# Substitutions in a nanobody against a type II secretion system protein

Target, a type II secretion system protein: MHKQAILTQLGYGLTPSTEAQLDRVIAHTVGFENVEKHLIALHDALKAYHGFVALSSNKDYFKIKNEAPSSEMIEEVNDMILKWSAKYKITVEKVPNKNTYYVIGYKS

Starting nanobody (VHH): QLQLVESGGGLVQAGGSMRLSCAASRNVDKYAMGWHRQAPGKQRELVAKIKDGSTTYADSVKGRFTISRDNTKNTVYLQMNSLKVEDTAVYYCAAFDEDAFKFYWGQGTQVTVSS

Here is the predicted structure of the unmutated complex.
Amino acid sequence: MHKQAILTQLGYGLTPSTEAQLDRVIAHTVGFENVEKHLIALHDALKAYHGFVALSSNKDYFKIKNEAPSSEMIEEVNDMILKWSAKYKITVEKVPNKNTYYVIGYKS
Amino acid sequence: QLQLVESGGGLVQAGGSMRLSCAASRNVDKYAMGWHRQAPGKQRELVAKIKDGSTTYADSVKGRFTISRDNTKNTVYLQMNSLKVEDTAVYYCAAFDEDAFKFYWGQGTQVTVSS
Repeated sequence: MHKQAILTQLGYGLTPSTEAQLDRVIAHTVGFENVEKHLIALHDALKAYHGFVALSSNKDYFKIKNEAPSSEMIEEVNDMILKWSAKYKITVEKVPNKNTYYVIGYKS
Repeated sequence: QLQLVESGGGLVQAGGSMRLSCAASRNVDKYAMGWHRQAPGKQRELVAKIKDGSTTYADSVKGRFTISRDNTKNTVYLQMNSLKVEDTAVYYCAAFDEDAFKFYWGQGTQVTVSS
């Protein structure tokens, strides 16, 4: 299934629990068909800068997490996330006091 | 398409110095160029980055490592001073296209710091 490929690309095990979690997150993501490939590409690019995409279990969003190894690099990666958001018209929402962004969806 | 080839790695004693070079197959002015490293059993980590003359470093190497570039040779360097055993890793050159969100990677060069 296509969803199993998404889980594998994001580094998740293929279990009924993770598949159900992905289903909820996809359903909650506005315009996911316009988000998916750009989100996977961002995940792959961000790993080199200690960033990654994850599933949030308590808000049913994809999250973009920024764990860059210095405050200076954290700011650069945050800027990359915001440029990505603007370029592909994918609305993100920063989690207060965290270097983490919820992926809301396309054209919001 | 873009090819990156690292050189300059090898064995060095703790406290020593070493310079890594990364030769690009074509002009790399538009890319954010960087050095990353992967120690045995660890994840690859960003060490240093240079873009448009601006440099940034991981906290673990600040004051000891310097990234630079020679635009006339399409070459990026990593000068490593005051080397420590924990600097032992495979070092990778990377080019990041910020417009396409795409990385290009070299094959890596081994750096081994002995006590």

The target site was mostly helical. It combined nonpolar and aromatic residues (A45, A48, Y49, M73, M80, W84, Y88) with charged ones (E72, E76, K83, K87) and the loop residues H50, P69 and S70.

All structures and changes in binding described here were predicted, not measured. Numbering is sequential along each chain and follows no antibody scheme. Below, residues belong to the nanobody unless marked as the target's. Each variant was made from, and compared with, the current lead. Initially this was the starting nanobody, which could not be placed reliably on the target.

## A32Y, A58V and F103E

Combining A32Y in CDR1, A58V in CDR2 and F103E in CDR3 was expected to hurt binding. Two alanines grew and an aromatic ring became an acid, but neither complex was defined well enough to explain the result.

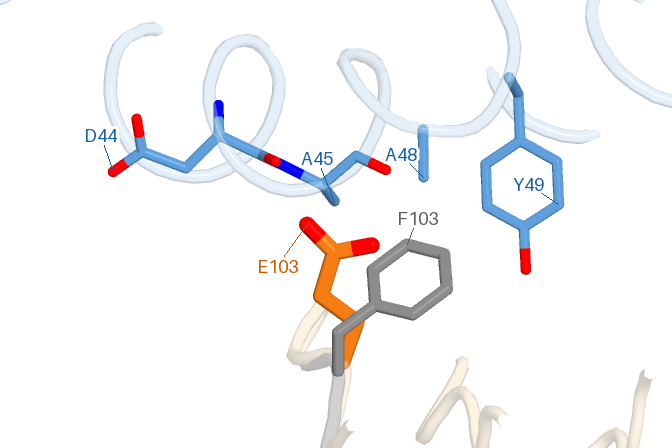
F103E with target D44, A45, A48 and Y49; close-ups show the old side chain in gray, the new in orange and target residues in blue. Only one of the repeated predictions is pictured each time, with dashes for its possible hydrogen bonds; only those that persist from model to model count as bonds in the text.

## D99F, F101V and F103W

The CDR3 substitutions D99F, F101V and F103W were also expected to hurt. Removing a charge and redistributing the loop's aromatic bulk left the binding mode uncertain.

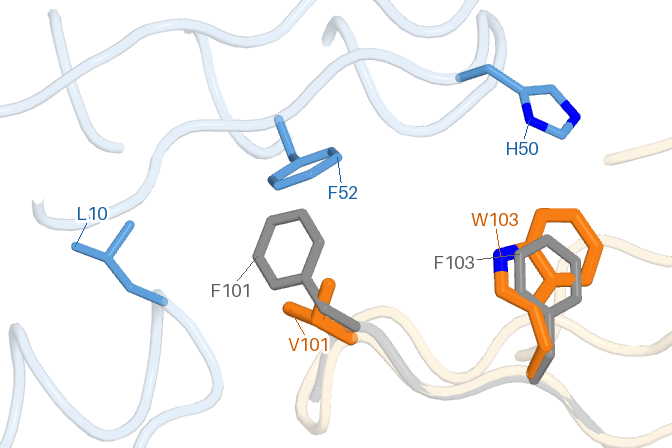
F101V and F103W with target L10, H50 and F52, the old binder overlaid on the new pose.

## A58L and F103D

A58L in CDR2, paired with F103D in CDR3, was predicted to hurt. An acid again replaced F103, and again there were no dependable contacts to interpret.

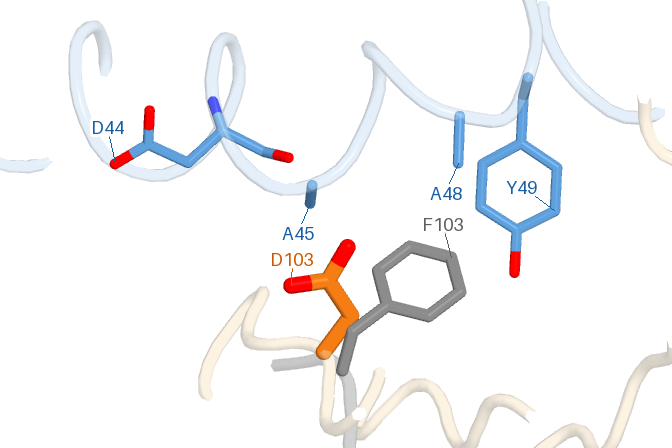
F103D with target D44, A45, A48 and Y49.

## T56I, E98Y and F101I

Together, T56I in CDR2 and E98Y and F101I in CDR3 were expected to hurt. Making positions 56 and 98 less polar while removing the ring at 101 did not settle the nanobody's placement.

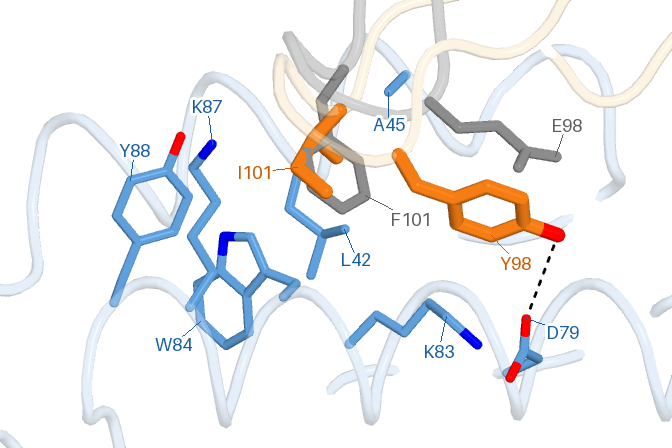
F101I and E98Y with target residues including K83, W84, K87 and Y88.

## T55E, T56F and F96W

T55E and T56F in CDR2, with F96W in CDR3, were expected to help greatly, and this variant became the current lead. A defined complex emerged, in which F56 lay against target M73 and W96 against target A45 and M80. E55 made no stable contact. Larger rings covering nonpolar surface plausibly anchored the two loops, although no substitution was tested alone.

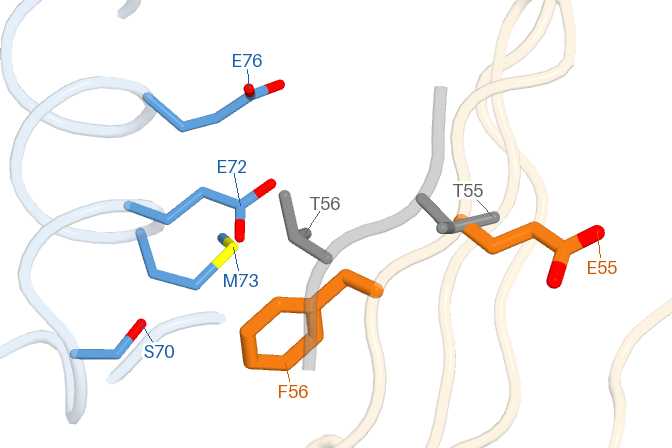
T56F and T55E with target S70, E72, M73 and E76.

## F56N and E98S

F56N with E98S was expected to hurt badly. In the lead, F56 had covered target M73, and E98 had formed a salt bridge with target K83. Small polar replacements removed both the ring and the charge, which may explain why the complex became uncertain.

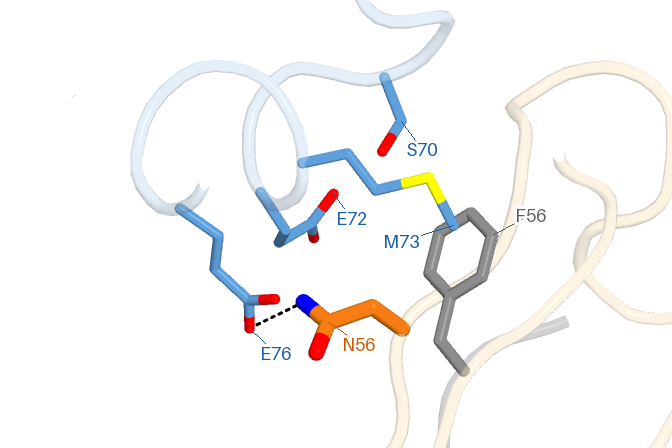
F56N with target S70, E72, M73 and E76.

## W96V and F101Y

In CDR3, W96V and F101Y were predicted to hurt severely. W96 had contacted target A45 and M80, while F101 had rested among target M80, K83, W84 and K87. No reliable placement remained, perhaps because valine lacked reach or the added hydroxyl fitted poorly.

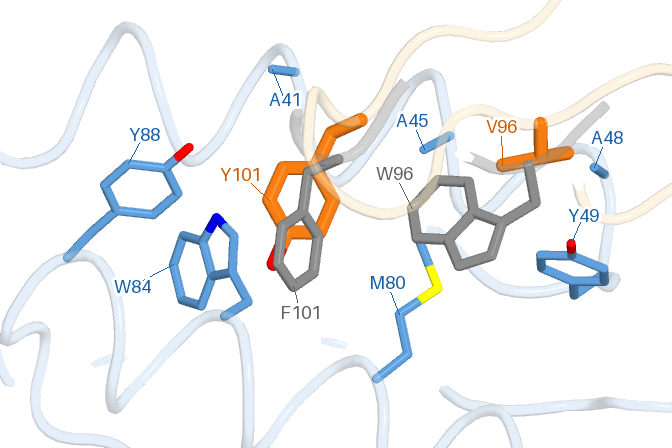
F101Y and W96V with target residues including A45, M80 and W84.

## K49R, E98D and F101V

K49R, E98D and F101V preserved every charge but were expected to hurt greatly. K49 in CDR2 had touched target Y49 and M73 and paired with target E76, as E98 had with target K83. The binding mode became unclear, possibly through altered salt-bridge geometry or loss of the F101 ring.

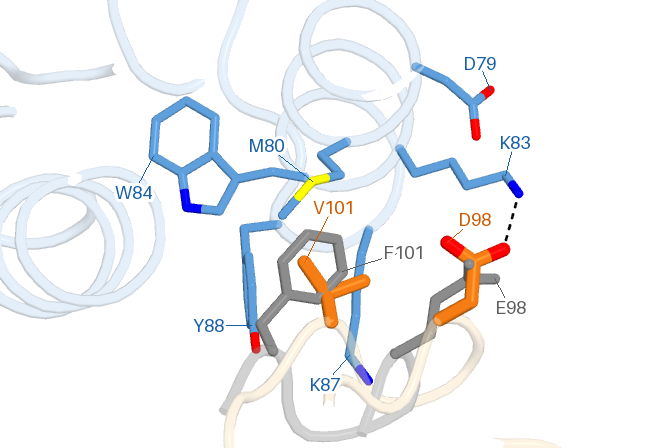
F101V and E98D with target residues including M80, K83, W84 and K87.

## F56Y, W96F and F101W

The aromatic exchanges F56Y, W96F and F101W were expected to hurt. Y56 still met target M73, and F96 still met target A45 and M80. W101 kept target M80 and W84 but traded target K83 and K87 for L42, A45 and Y88. The rings preserved a defined complex here, though the larger indole may have fitted less well.

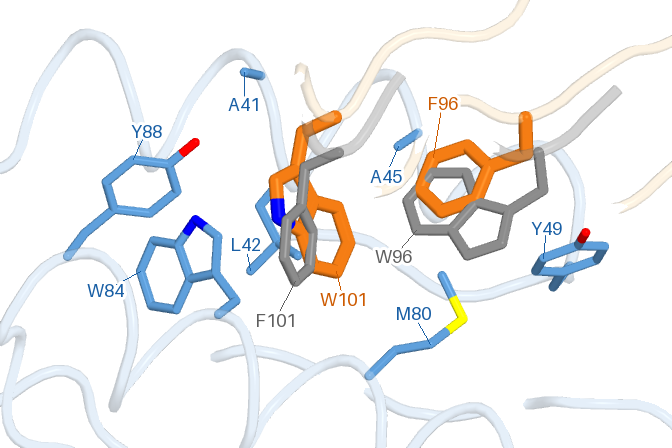
F101W and W96F with target residues including L42, A45, M80, W84 and Y88.

## G53D, F56T and W96Y

G53D, F56T and W96Y were expected to help, and all three entered the current lead. The restored T56 exchanged packing against target M73 for a hydrogen bond to target E72. Y96 retained target M80 but not A45, and D53 in CDR2, like the glycine, had no lasting contact.

Elsewhere, R44 gained a backbone hydrogen bond to target H50 and F101 reached target Y88, while the salt bridge from E98 to target K83 disappeared. The benefit may have come from this wider adjustment.

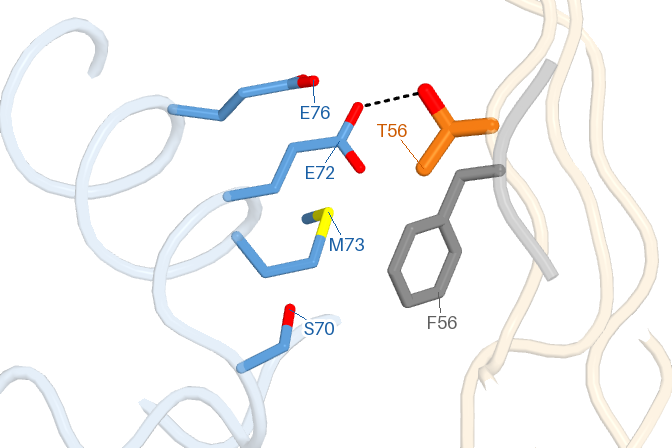
F56T with target S70, E72, M73 and E76.

## T56K, Y96F and A100K

T56K, Y96F and A100K were predicted to hurt badly. K56 replaced the threonine's hydrogen bond with packing along target E72, M73 and E76 and a salt bridge to target E76. F96 met target Y49 and M80, while K100 lost the alanine's marginal contact with target Y88.

L46, Y57 and A58 gained contacts with the target's loops, but R44 lost target H50, K49 lost target M73 and F101 lost target K87. These mixed changes did not readily explain so large a penalty. Placing K100 near the target's lysines, or removing the hydroxyl of Y96, may have contributed.

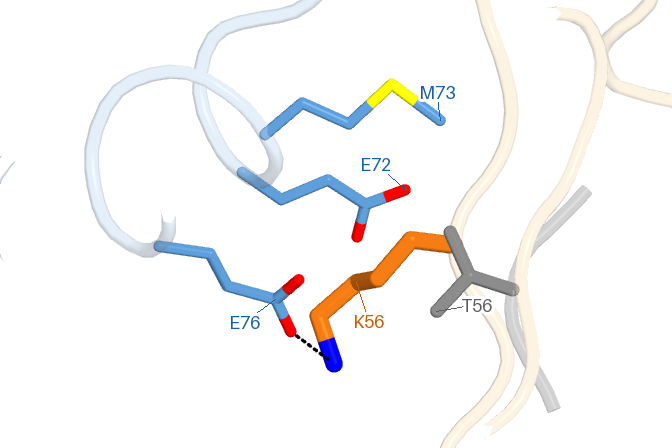
T56K with target E72, M73 and E76.

## Y96K, A100Y and F101W

Introducing Y96K, A100Y and F101W was expected to hurt severely. Y96 had covered target M80, and F101 had fitted against target K83, W84, K87 and Y88. A charge beside the methionine, or crowding from two larger rings, could account for the loss of a defined complex.

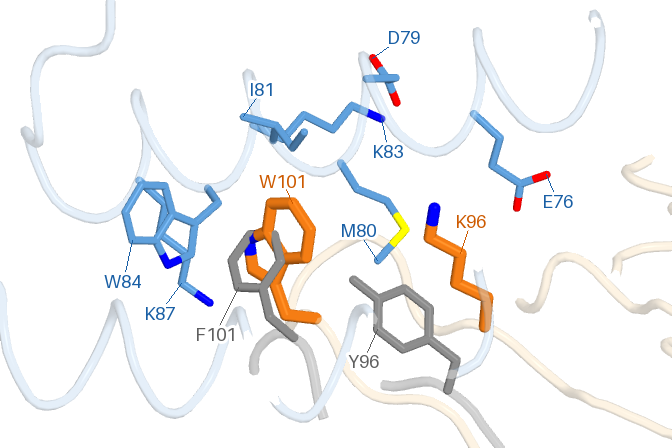
F101W and Y96K with target residues including M80, K83, W84 and K87.

## Y96W, E98Y and F103T

Y96W, E98Y and F103T were likewise expected to hurt greatly, and the placement became unreliable. Tryptophan at 96 had been tolerated earlier, and E98 had no stable contact in this lead. Suspicion therefore fell on losing the F103 ring, which had covered target A45, A48 and Y49, though its effect was not isolated.

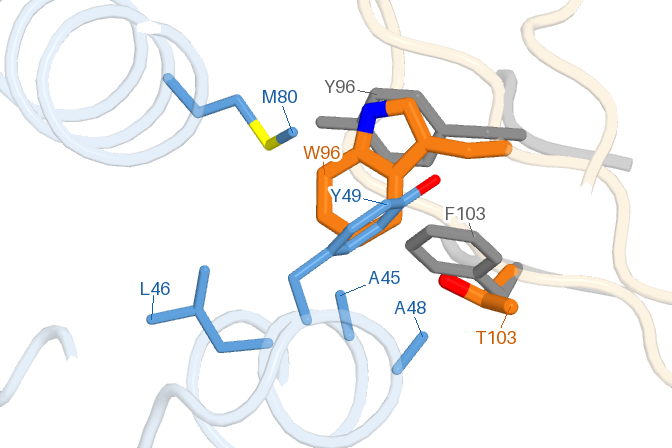
F103T and Y96W with target residues including A45, A48, Y49 and M80.

## A100V, F101L and F103V

The aliphatic set A100V, F101L and F103V was predicted to hurt badly. V100 found no steady partner, L101 moved to target L42, A45 and W84, and V103 kept only target A48. The nanobody shifted, bringing T56 against target M73 and E76 but separating H36 from target Y49 and K49 from target M73. Hydrophobicity alone apparently could not replace the broad faces of the phenylalanines.

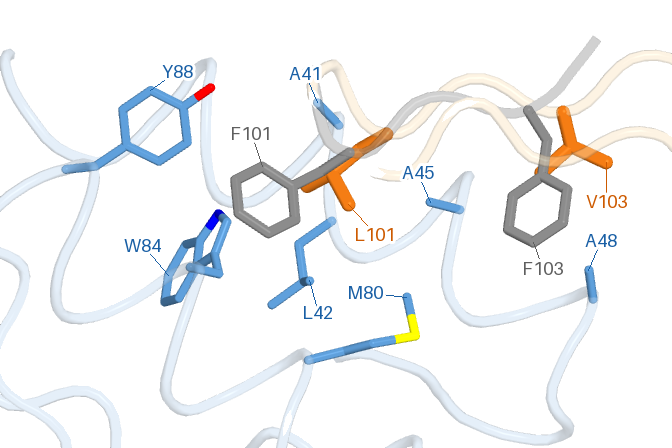
F101L and F103V with target residues including L42, A45, A48 and W84.

## Y96V, D99E and F101E

Y96V, D99E and F101E were expected to hurt severely, and left no trustworthy complex. D99 had made a backbone hydrogen bond to target K87, which glutamate could in principle retain. Removing two packing rings, and offering an acid to target W84 and Y88, seemed the likelier cause.

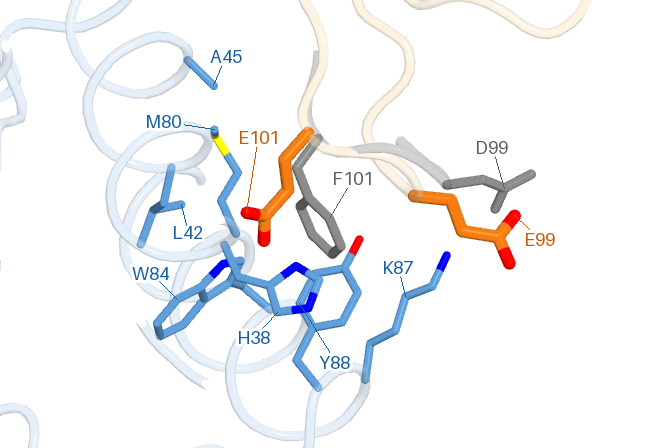
F101E and D99E with target residues including W84, K87 and Y88, the variant overlaid on the earlier design's pose.

## Y96F, D99S and F103Y

Although chemically modest, Y96F, D99S and F103Y were expected to hurt greatly. The ring facing target M80 lost a hydroxyl, the ring facing target A45, A48 and Y49 gained one, and a negative charge near target K87 vanished. The resulting structure was too uncertain to separate these effects.

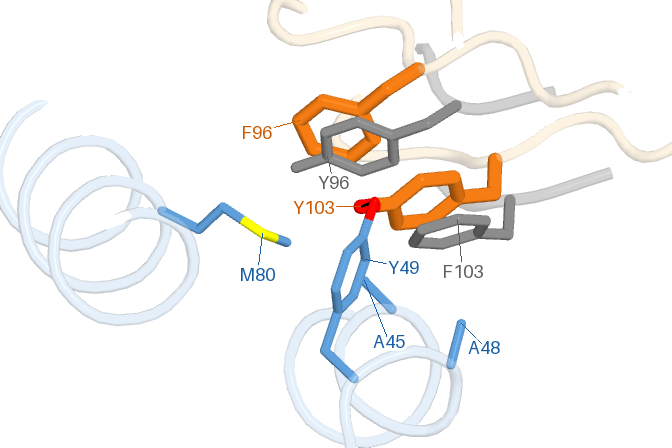
F103Y and Y96F with target A45, A48, Y49 and M80.

## K49M and T56K

The CDR2 pair K49M and T56K was expected to help and was carried into the current lead. M49 gave up the lysine's salt bridge to target E76 and lay against target Y49, M73 and E76. K56 took over that bridge and stretched along target E72, M73 and E76, replacing the hydrogen bond of T56. L46 succeeded R44 in hydrogen bonding to target H50 and also touched target P69, while Y57 gained a backbone hydrogen bond to target S70.

K56 had made the same contacts in the unfavorable variant with Y96F and A100K, so those contacts alone did not ensure a gain. Methionine may have suited the nonpolar patch while sparing two lysines from competing for one glutamate.

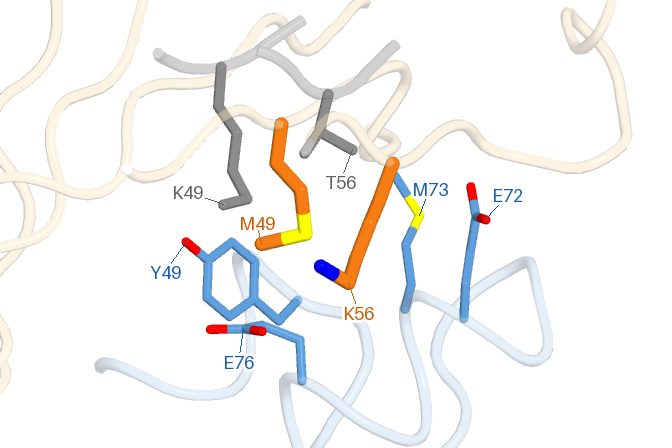
K49M and T56K with target Y49, E72, M73 and E76.

## A32T, K51Y and E55T

A32T, K51Y and E55T were expected to make little difference and were not retained. Positions 32 and 55 still only grazed target Y49 and E72, respectively, and Y51 lost the lysine's faint contact with target E76. A like-charge approach between E98 and target E76 also disappeared, without net benefit. The three positions appeared peripheral.

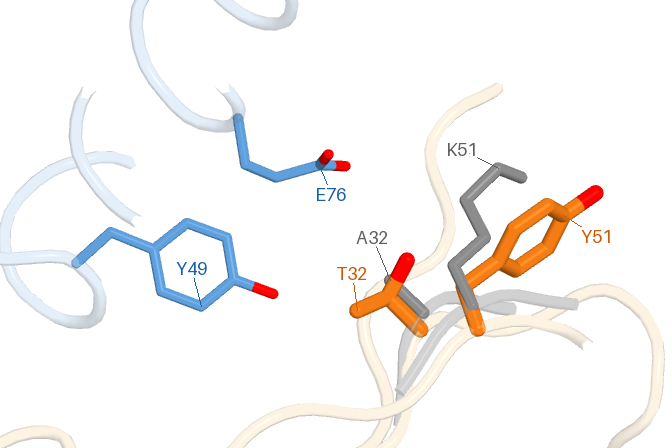
A32T and K51Y with target Y49 and E76.

## A58D, Y96A and F101Y

A58D, Y96A and F101Y were predicted to hurt badly. A58 had touched target P69, Y96 had covered target Y49 and M80, and F101 had met target K83, W84, K87 and Y88. All three substitutions plausibly weakened nonpolar packing, and the nanobody could no longer be placed reliably.

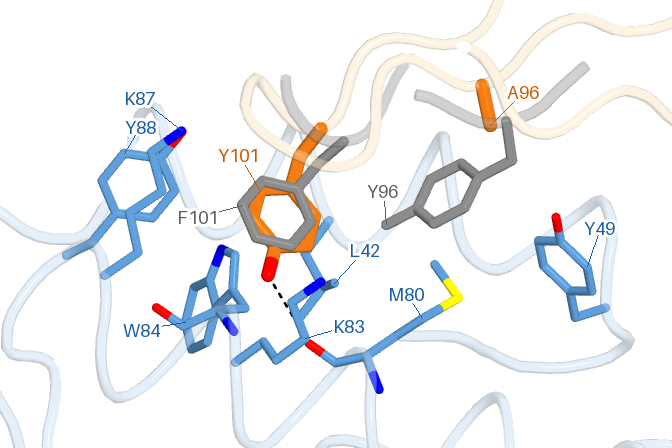
F101Y and Y96A with target residues including Y49, M80, W84 and Y88.

## The best design and the target's preferences

The best design carried K49M, G53D, T55E, T56K and F96Y. Its interface was modelled with confidence, and it was predicted to bind far better than the starting nanobody.

Final sequence: QLQLVESGGGLVQAGGSMRLSCAASRNVDKYAMGWHRQAPGKQRELVAMIKDDSEKYADSVKGRFTISRDNTKNTVYLQMNSLKVEDTAVYYCAAYDEDAFKFYWGQGTQVTVSS

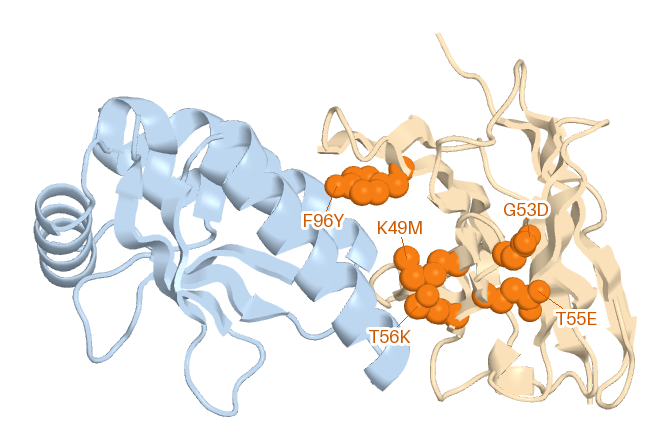
The final complex, with the target in pale blue, the nanobody in pale orange and side chains that differ from the start as orange spheres.

The predictions favored three aromatic anchors in CDR3: Y96 against target Y49 and M80, F101 against target K83, W84, K87 and Y88, and F103 against target A45, A48 and Y49. Beside them, E98 paired with target K83, despite lying near target E76, and D99 made a backbone hydrogen bond to target K87.

In CDR2, they favored a flexible nonpolar residue at 49 together with a lysine at 56 that reached target E76. Residues 57 to 59 held the target's P69–S70 loop, partly through backbone hydrogen bonds. Framework residues H36, L46 and W105 completed the interface around target A48, Y49 and H50, while positions 32, 51 and 55 appeared more tolerant of change.

The predictions disfavored small or charged residues at 96 and every variant that replaced F101 or F103, even with another aromatic residue. Because substitutions always came in groups, these preferences were inferred from combinations. They pointed toward keeping both phenylalanines and a ring at 96 while tuning CDR2 against target E72, M73 and E76.